A protein surface that mixes hydrocarbon with charge poses two problems at once. A partner must cover the nonpolar side chains closely enough to displace water, while leaving the charged ones either solvated or paired. The surface in this case is a largely helical site on restriction endonuclease subunit S from Bacteroidales, possibly a single domain of that protein. All structures and binding outcomes described here come from computation rather than measurement.

Target sequence: MKRYNAYKDSGVKWIGEIPSHWGCIKIKHLLKERVEKSADGIGEPLSMSQKFGLIPTSQMDIVPNAATSYIGAKHTRRGDMVLNKLKAHLGVFALSSYDGLVSPDYAVYYGTGRADMEFLEYLFKTPLYVSEFIKKTTGVAIGFNRLYTDDLFSISAHYPPLHEQQAIVSYLKDKTLKIEQYVSARERERAA

Starting binder sequence: MSDDDRSSIERLEEAFERADDYIARLLETGDASIDEVRSVLTEFVAEAIEIILERWEPNRERRR

Modelled complex:
């Protein structure tokens, strides 16, 4: 565990003070949008599960023939961060554990290598960040507000050194692993 | 030996101990849905991240 020696004003009002060796960086420097679409619709279809994040559609409860074609679906790779643009206000970001195809309504982002993607997933799900994402949504009616890529990318984020990001991720994964496994086992039992 | 360092570690461990205890009780009773348990876990993780990110509240004078 690393001790913080001094703090500084981040220059970002909603972030406030940060450790003096940290920075802030706009999300556009951490992520790039994957815009490739499938011309033939061939690939593993993935669906956003509230419980499990992004999983193969075949592992959802029955939705056979729910989609008759995946032509025009977006490509995603393992490690990409996927966002349902209409549900950004709920913090619905998930890293994909799969290569596959997702709905065109999703946005797909891959890392630039400057940040740990698991750290960003944890960070973006906090109420502090979700509140900022809500402020950046645009739309004319409730339920039609979207968080567009340009607006997401304009937001500044906490930027610890990479090794601290990795240490934070490791700590959180250790503390949550047993609970996540316990909950998942209980869900499979109830579904049977 | 830093009081700030020890305090941050203690806050994180206390937050996760509360989460472990609370979730275990929810699972044992069967009263809460699995979705509710996941939501509670998500909230505790978010609290831990906010402790890590910030902004330990400076208390030059302790408020009661």

The binder is a 64-residue minibinder with two helices, and at the outset the model cannot place it confidently on the target. Each step edits the baseline, meaning the best design so far, and is judged against it. Edits always refer to binder residues.

The first step makes E13L and L27W in the first helix, where neither original residue has a known partner. In this model, the pair appears to leave the binder worse at binding the target. The added nonpolar surface brings no reliable pose, so there are no contacts to explain the decline.

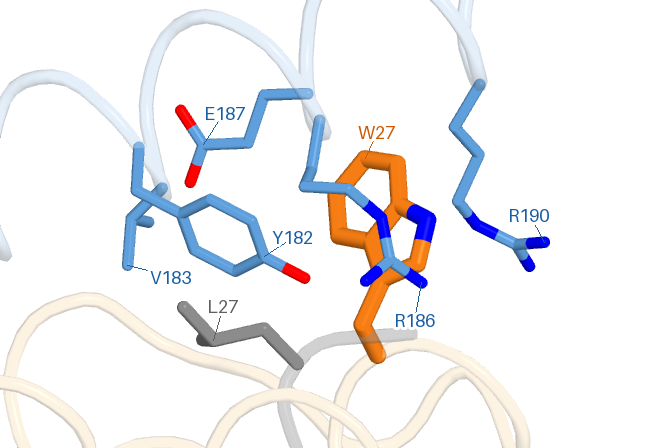
L27W near target Y182, V183 and R186, with the old side chain in gray, the new one in orange and target residues in blue. These views use one predicted model apiece and draw its polar contacts as dashes; some don't hold up in repeat predictions, and the text doesn't count them.

The next step combines L27K with R55E, in the loop after the second helix, again with no established contacts to lose. Edited this way, the binder is predicted to bind about as strongly as before. Its placement remains uncertain, and the starting design stays the baseline.

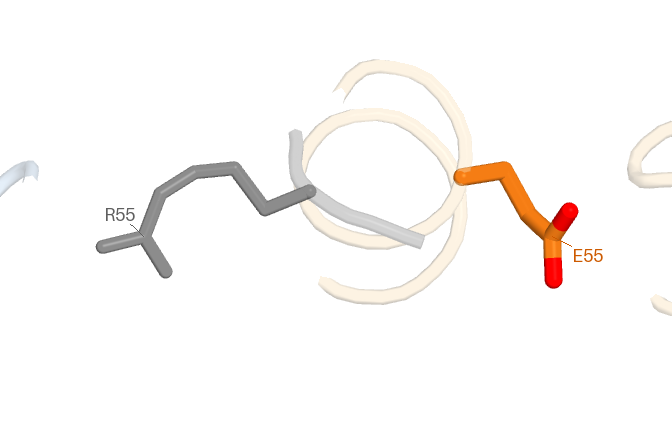
R55E, with the old binder laid onto the new pose and no target residue close enough to draw.

L41K, in the second helix, and W56D, in the loop beyond, replace two as yet unplaced hydrophobic residues with charges. If these edits are made, the model expects the binder to bind better, and both are carried forward. A defined pose emerges, in which K41 lies against target T176, I179 and E180 and forms a salt bridge with E180. Lysine plausibly suits this spot because its hydrocarbon stem covers nonpolar surface while its tip meets the acid. D56 makes no lasting contact, though its share in the gain cannot be separated.

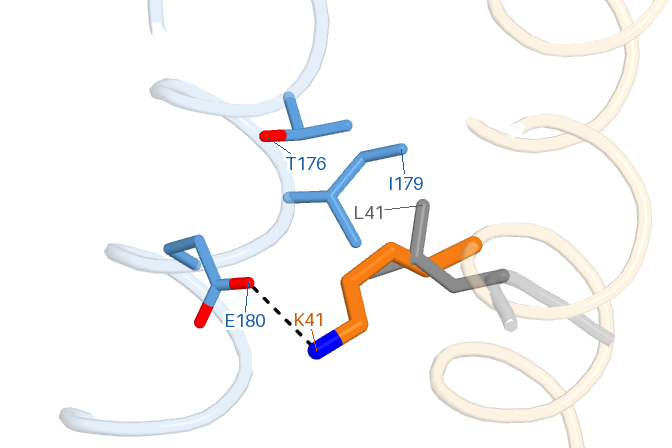
L41K with target T176, I179 and E180.

K41S then shortens that bridging lysine, while R55Q replaces an arginine that only grazes target I15. This variant is predicted to lose affinity. S41 retains only the contact with I179, and Q55 brushes target Y4 and Y7. Binder E50 gains a contact with target P127, but the lost salt bridge and packing probably matter more.

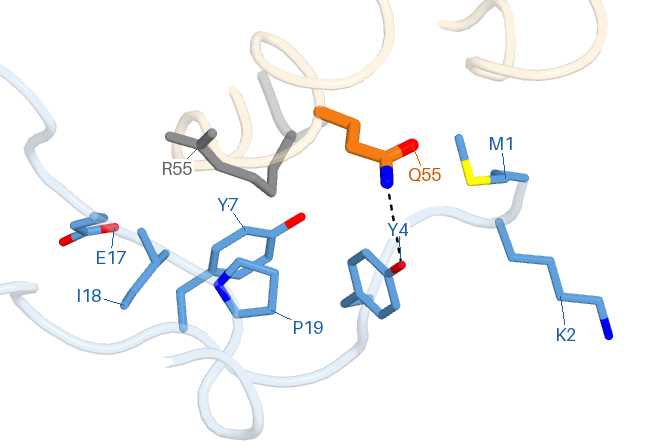
R55Q among target residues including Y4, Y7 and E17.

The following step pairs L12Q with I34K. Binder L12 rests on target Y171, and I34, early in the second helix, on V183, R186 and E187. In this model, the edits appear to leave the binder far worse at binding. It no longer settles into a trustworthy pose, perhaps because two nonpolar contacts turn polar together.

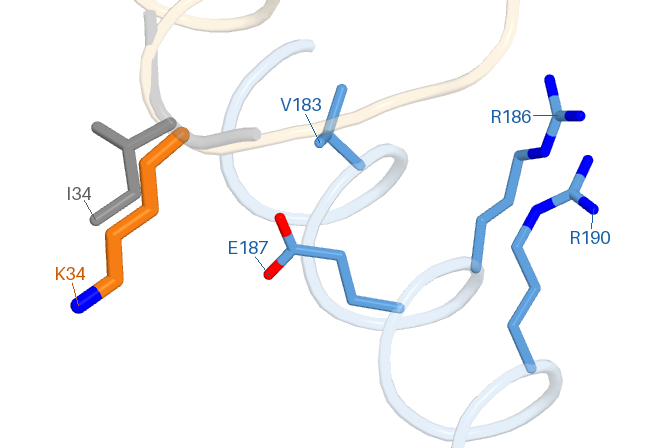
I34K with target V183, R186, E187 and R190.

A19L enlarges a first-helix alanine that has no steady partner. With it comes A32K, in the connecting loop, where the backbone hydrogen-bonds to target R186. So edited, the binder is expected to bind more strongly, and it becomes the baseline. L19 reaches target I179, while K32 just touches Y182. Binder F16, I23 and L26 gain contacts with target Y171, K178 and Y182 respectively, as L12 and L27 lose theirs with Y171 and Y182. The first helix seems to reseat itself, possibly around the larger leucine.

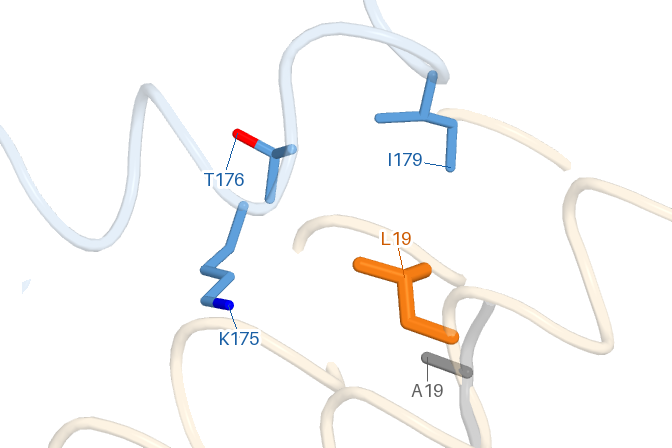
A19L with target K175, T176 and I179.

Next, F16L removes a ring lying against target Y171, L172 and K175, and A48Y adds one to the second helix, where alanine scarcely reaches L172. With both edits made, the binder should bind better according to the model, and both are kept. Y48 covers target M1, Y171 and L172, while L16 retains K175. Binder L19 and F44 pick up target K175 and L172 respectively, and the backbone of G30 hydrogen-bonds to Y182. The edits may work together, with the smaller leucine making room for a ring supplied by the other helix.

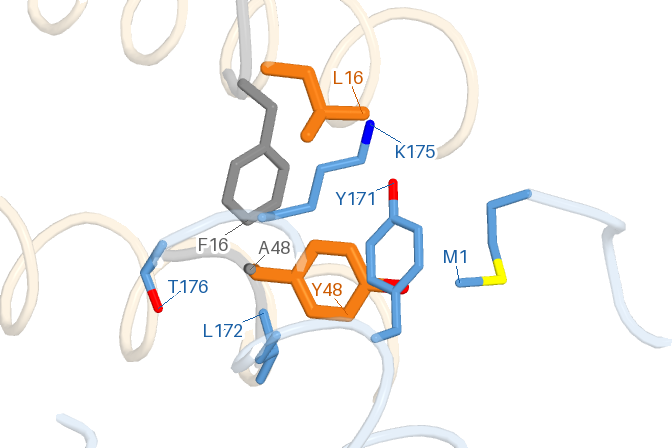
F16L and A48Y with target M1, Y171, L172 and K175.

S8A and A46D alter two marginal contacts, as binder S8 skims target R3 and A46 skims T126 and P127. The variant is predicted to lose a great deal of affinity. A8 has no regular partner, and D46 presses against P127, which offers no compensating charge. Binder F44 and V45 gain contacts, but D35 loses target K51 and I49 loses L123. The second helix may have shifted unfavorably, though neither edit can be singled out.

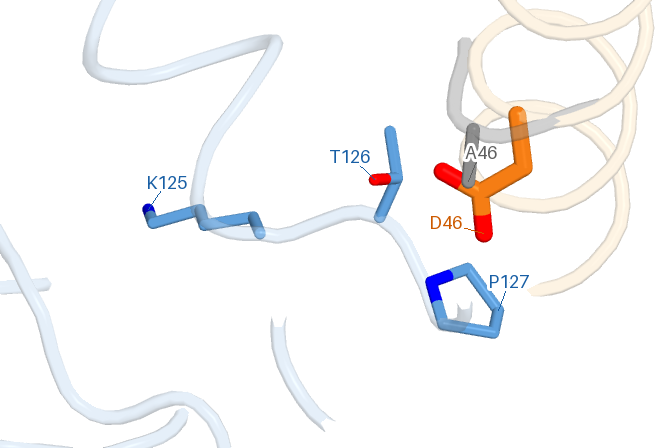
A46D with target K125, T126 and P127.

D31Q changes a loop residue lightly touching target Y182. Its companion, I34V, removes one carbon from a side chain now contacting F52, V183, R186 and E187. In this model, they appear to leave the binder much worse at binding. Q31 grazes Y182 as before, but V34 holds only V183, and binder D56 loses a contact with target R3. The valine's shorter reach is the likeliest cause.

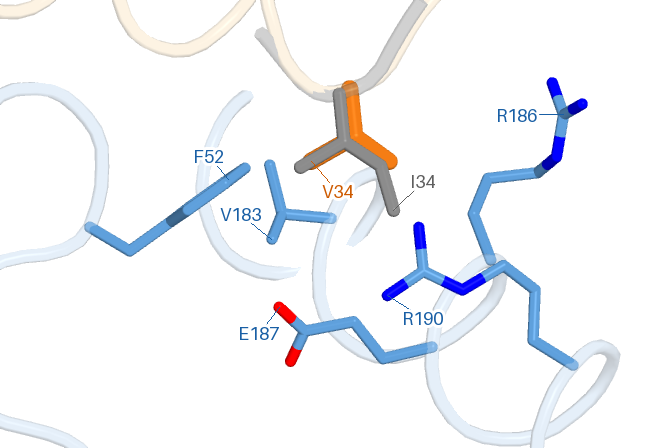
I34V with target F52, V183, R186 and E187.

V37A, made alone, trims a second-helix valine that sits against target I179, Y182 and V183. Edited thus, the binder is predicted to bind more strongly, and the alanine enters the baseline. A37 only brushes those three residues, while binder L26 gains I179. Binder F44 loses target T176, and D56 loses its salt bridge with R3. The contacts alone do not explain the gain, although a smaller side chain may let the helices settle more comfortably.

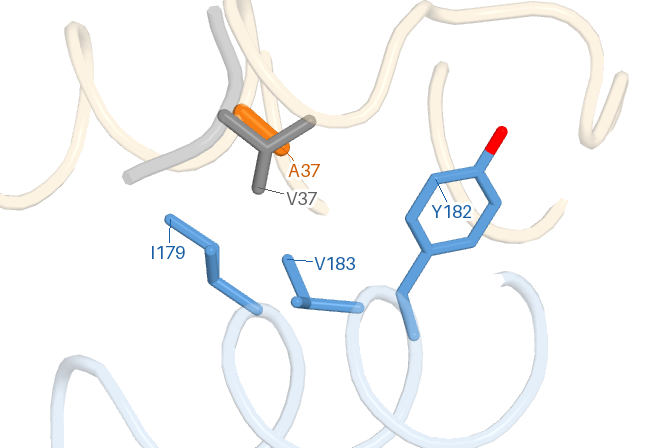
V37A with target I179, Y182 and V183.

L27E replaces a leucine now resting on target K178, and is paired with A46D at the edge of T126 and P127. If these edits are made, the computed binding is worse. The binder adopts a different pose in which neither acid has a steady partner, so the nearby lysine yields no salt bridge. Both variants containing D46 decline, which casts suspicion on it without isolating it.

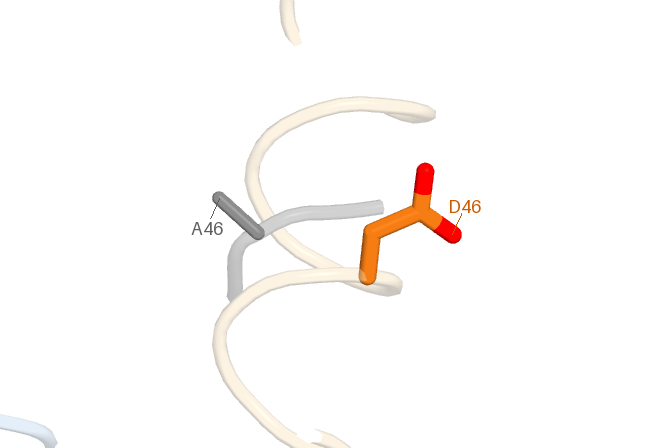
A46D, with the old binder laid onto the new pose and no target residue near enough to show.

I23F and I49L exchange one hydrophobic shape for another. Binder I23 lies on target K178 and I179, and I49 on Y122, L123, T126 and L172. This variant is expected to lose affinity sharply. F23 finds no stable contact, L49 misses L123, and binder I9, L16 and L26 also lose contacts, despite gains along the second helix. The ring probably fits poorly and displaces the first helix.

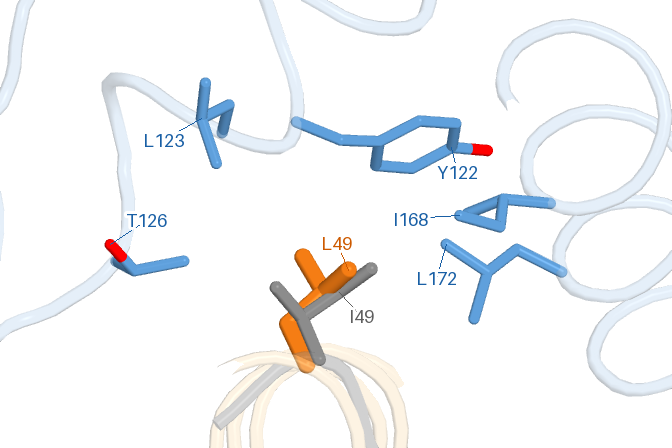
I49L with target Y122, L123, T126, I168 and L172.

I34V is then combined with R38L. The isoleucine contacts target V183, R186 and E187, while the arginine, one turn along, lies on F52 and V183 and pairs with E187. In this model, the edits appear to leave the binder far poorer at binding. The pose changes, and neither new residue keeps a steady contact. Losing both reach and a salt bridge plausibly unmoors this end of the helix.

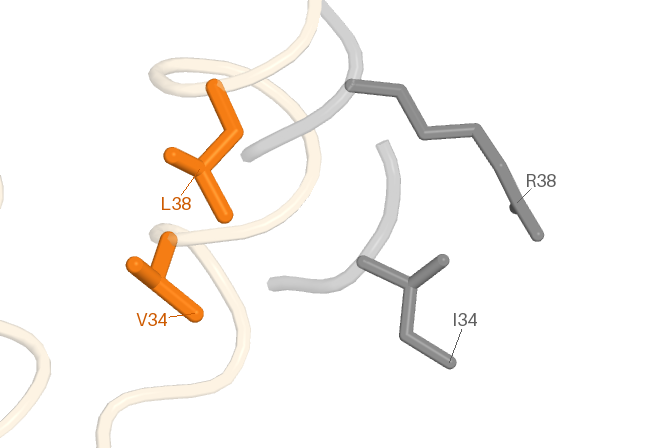
I34V and R38L, with the old binder laid onto the new pose and no target residue within drawing distance.

L26A shortens a leucine covering target I179 and Y182, and K41E reverses the charge paired with E180. With these edits, the binder is predicted to bind much less strongly. A26 falls out of contact, and the hydrogen bond from binder G30 to Y182 disappears. E41 still lies on T176 and I179 but puts a negative charge beside E180, so repulsion probably compounds the lost packing.

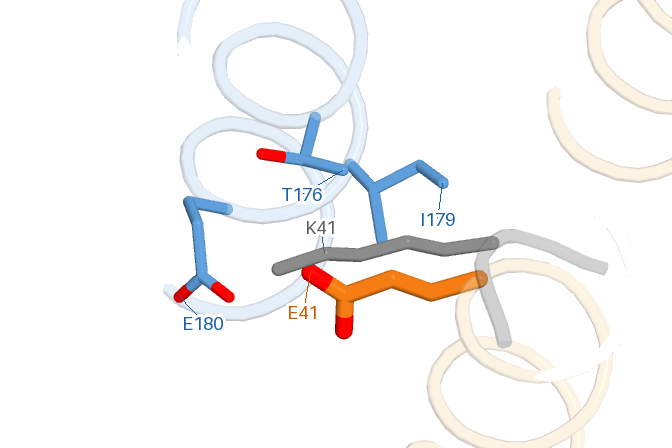
K41E with target T176, I179 and E180.

S8W replaces a serine now hydrogen-bonded to target R3. L53K, at the end of the second helix, replaces a leucine nestled against W22, L123 and H158. If both are made, the model expects far worse binding. No dependable pose remains. A charge in a largely nonpolar pocket is a likely cause, although the bulky tryptophan may contribute.

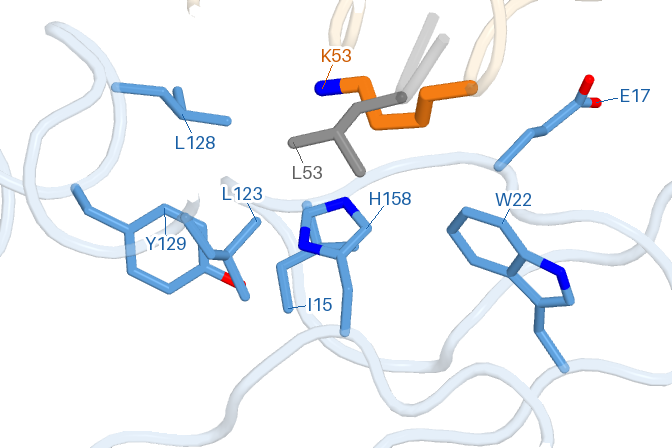
L53K among target residues including W22, L123, Y129 and H158.

The best design overall is the baseline reached with V37A, which also carries F16L, A19L, A32K, L41K, A48Y and W56D. It has a confidently modelled interface and is predicted to bind far better than the starting design.

Final binder sequence: MSDDDRSSIERLEEALERLDDYIARLLETGDKSIDEARSVKTEFVAEYIEIILERDEPNRERRR

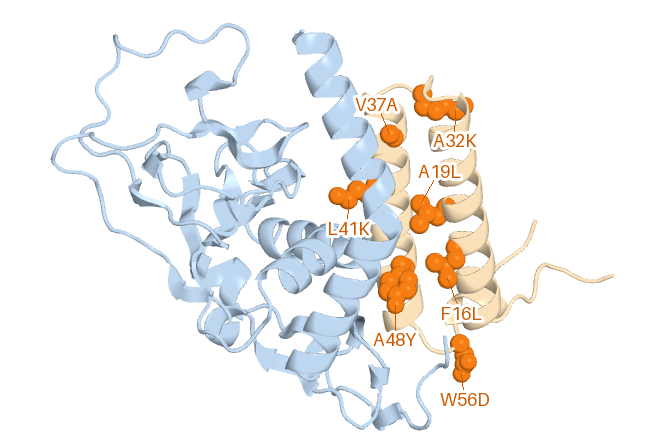
The final complex, with the target in pale blue, the binder in pale orange and side chains that differ from the start as orange spheres.

For this target, the predictions favor two helices laying well-fitted nonpolar side chains along the stretch from target Y171 to V183. On the binder, that means leucines at 16, 19 and 26, isoleucine at 23, and aromatic rings at 44 and 48, with a small alanine at 37. Binder I34 holds one end of the second helix against target V183, R186 and E187, while I49 and L53 hold the other around L123. Long basic side chains at binder 38 and 41 meet target E187 and E180, D35 pairs with target K51, and the connecting loop offers backbone hydrogen bonds to Y182 and R186.

The predictions disfavor shortening binder 26, 34, 38 or 41, enlarging 23, placing acids at 41 or 46, and putting lysine at 34 or 53. These warnings all come from paired edits, and are firmest where different pairs agree, as at 34, 41 and 46.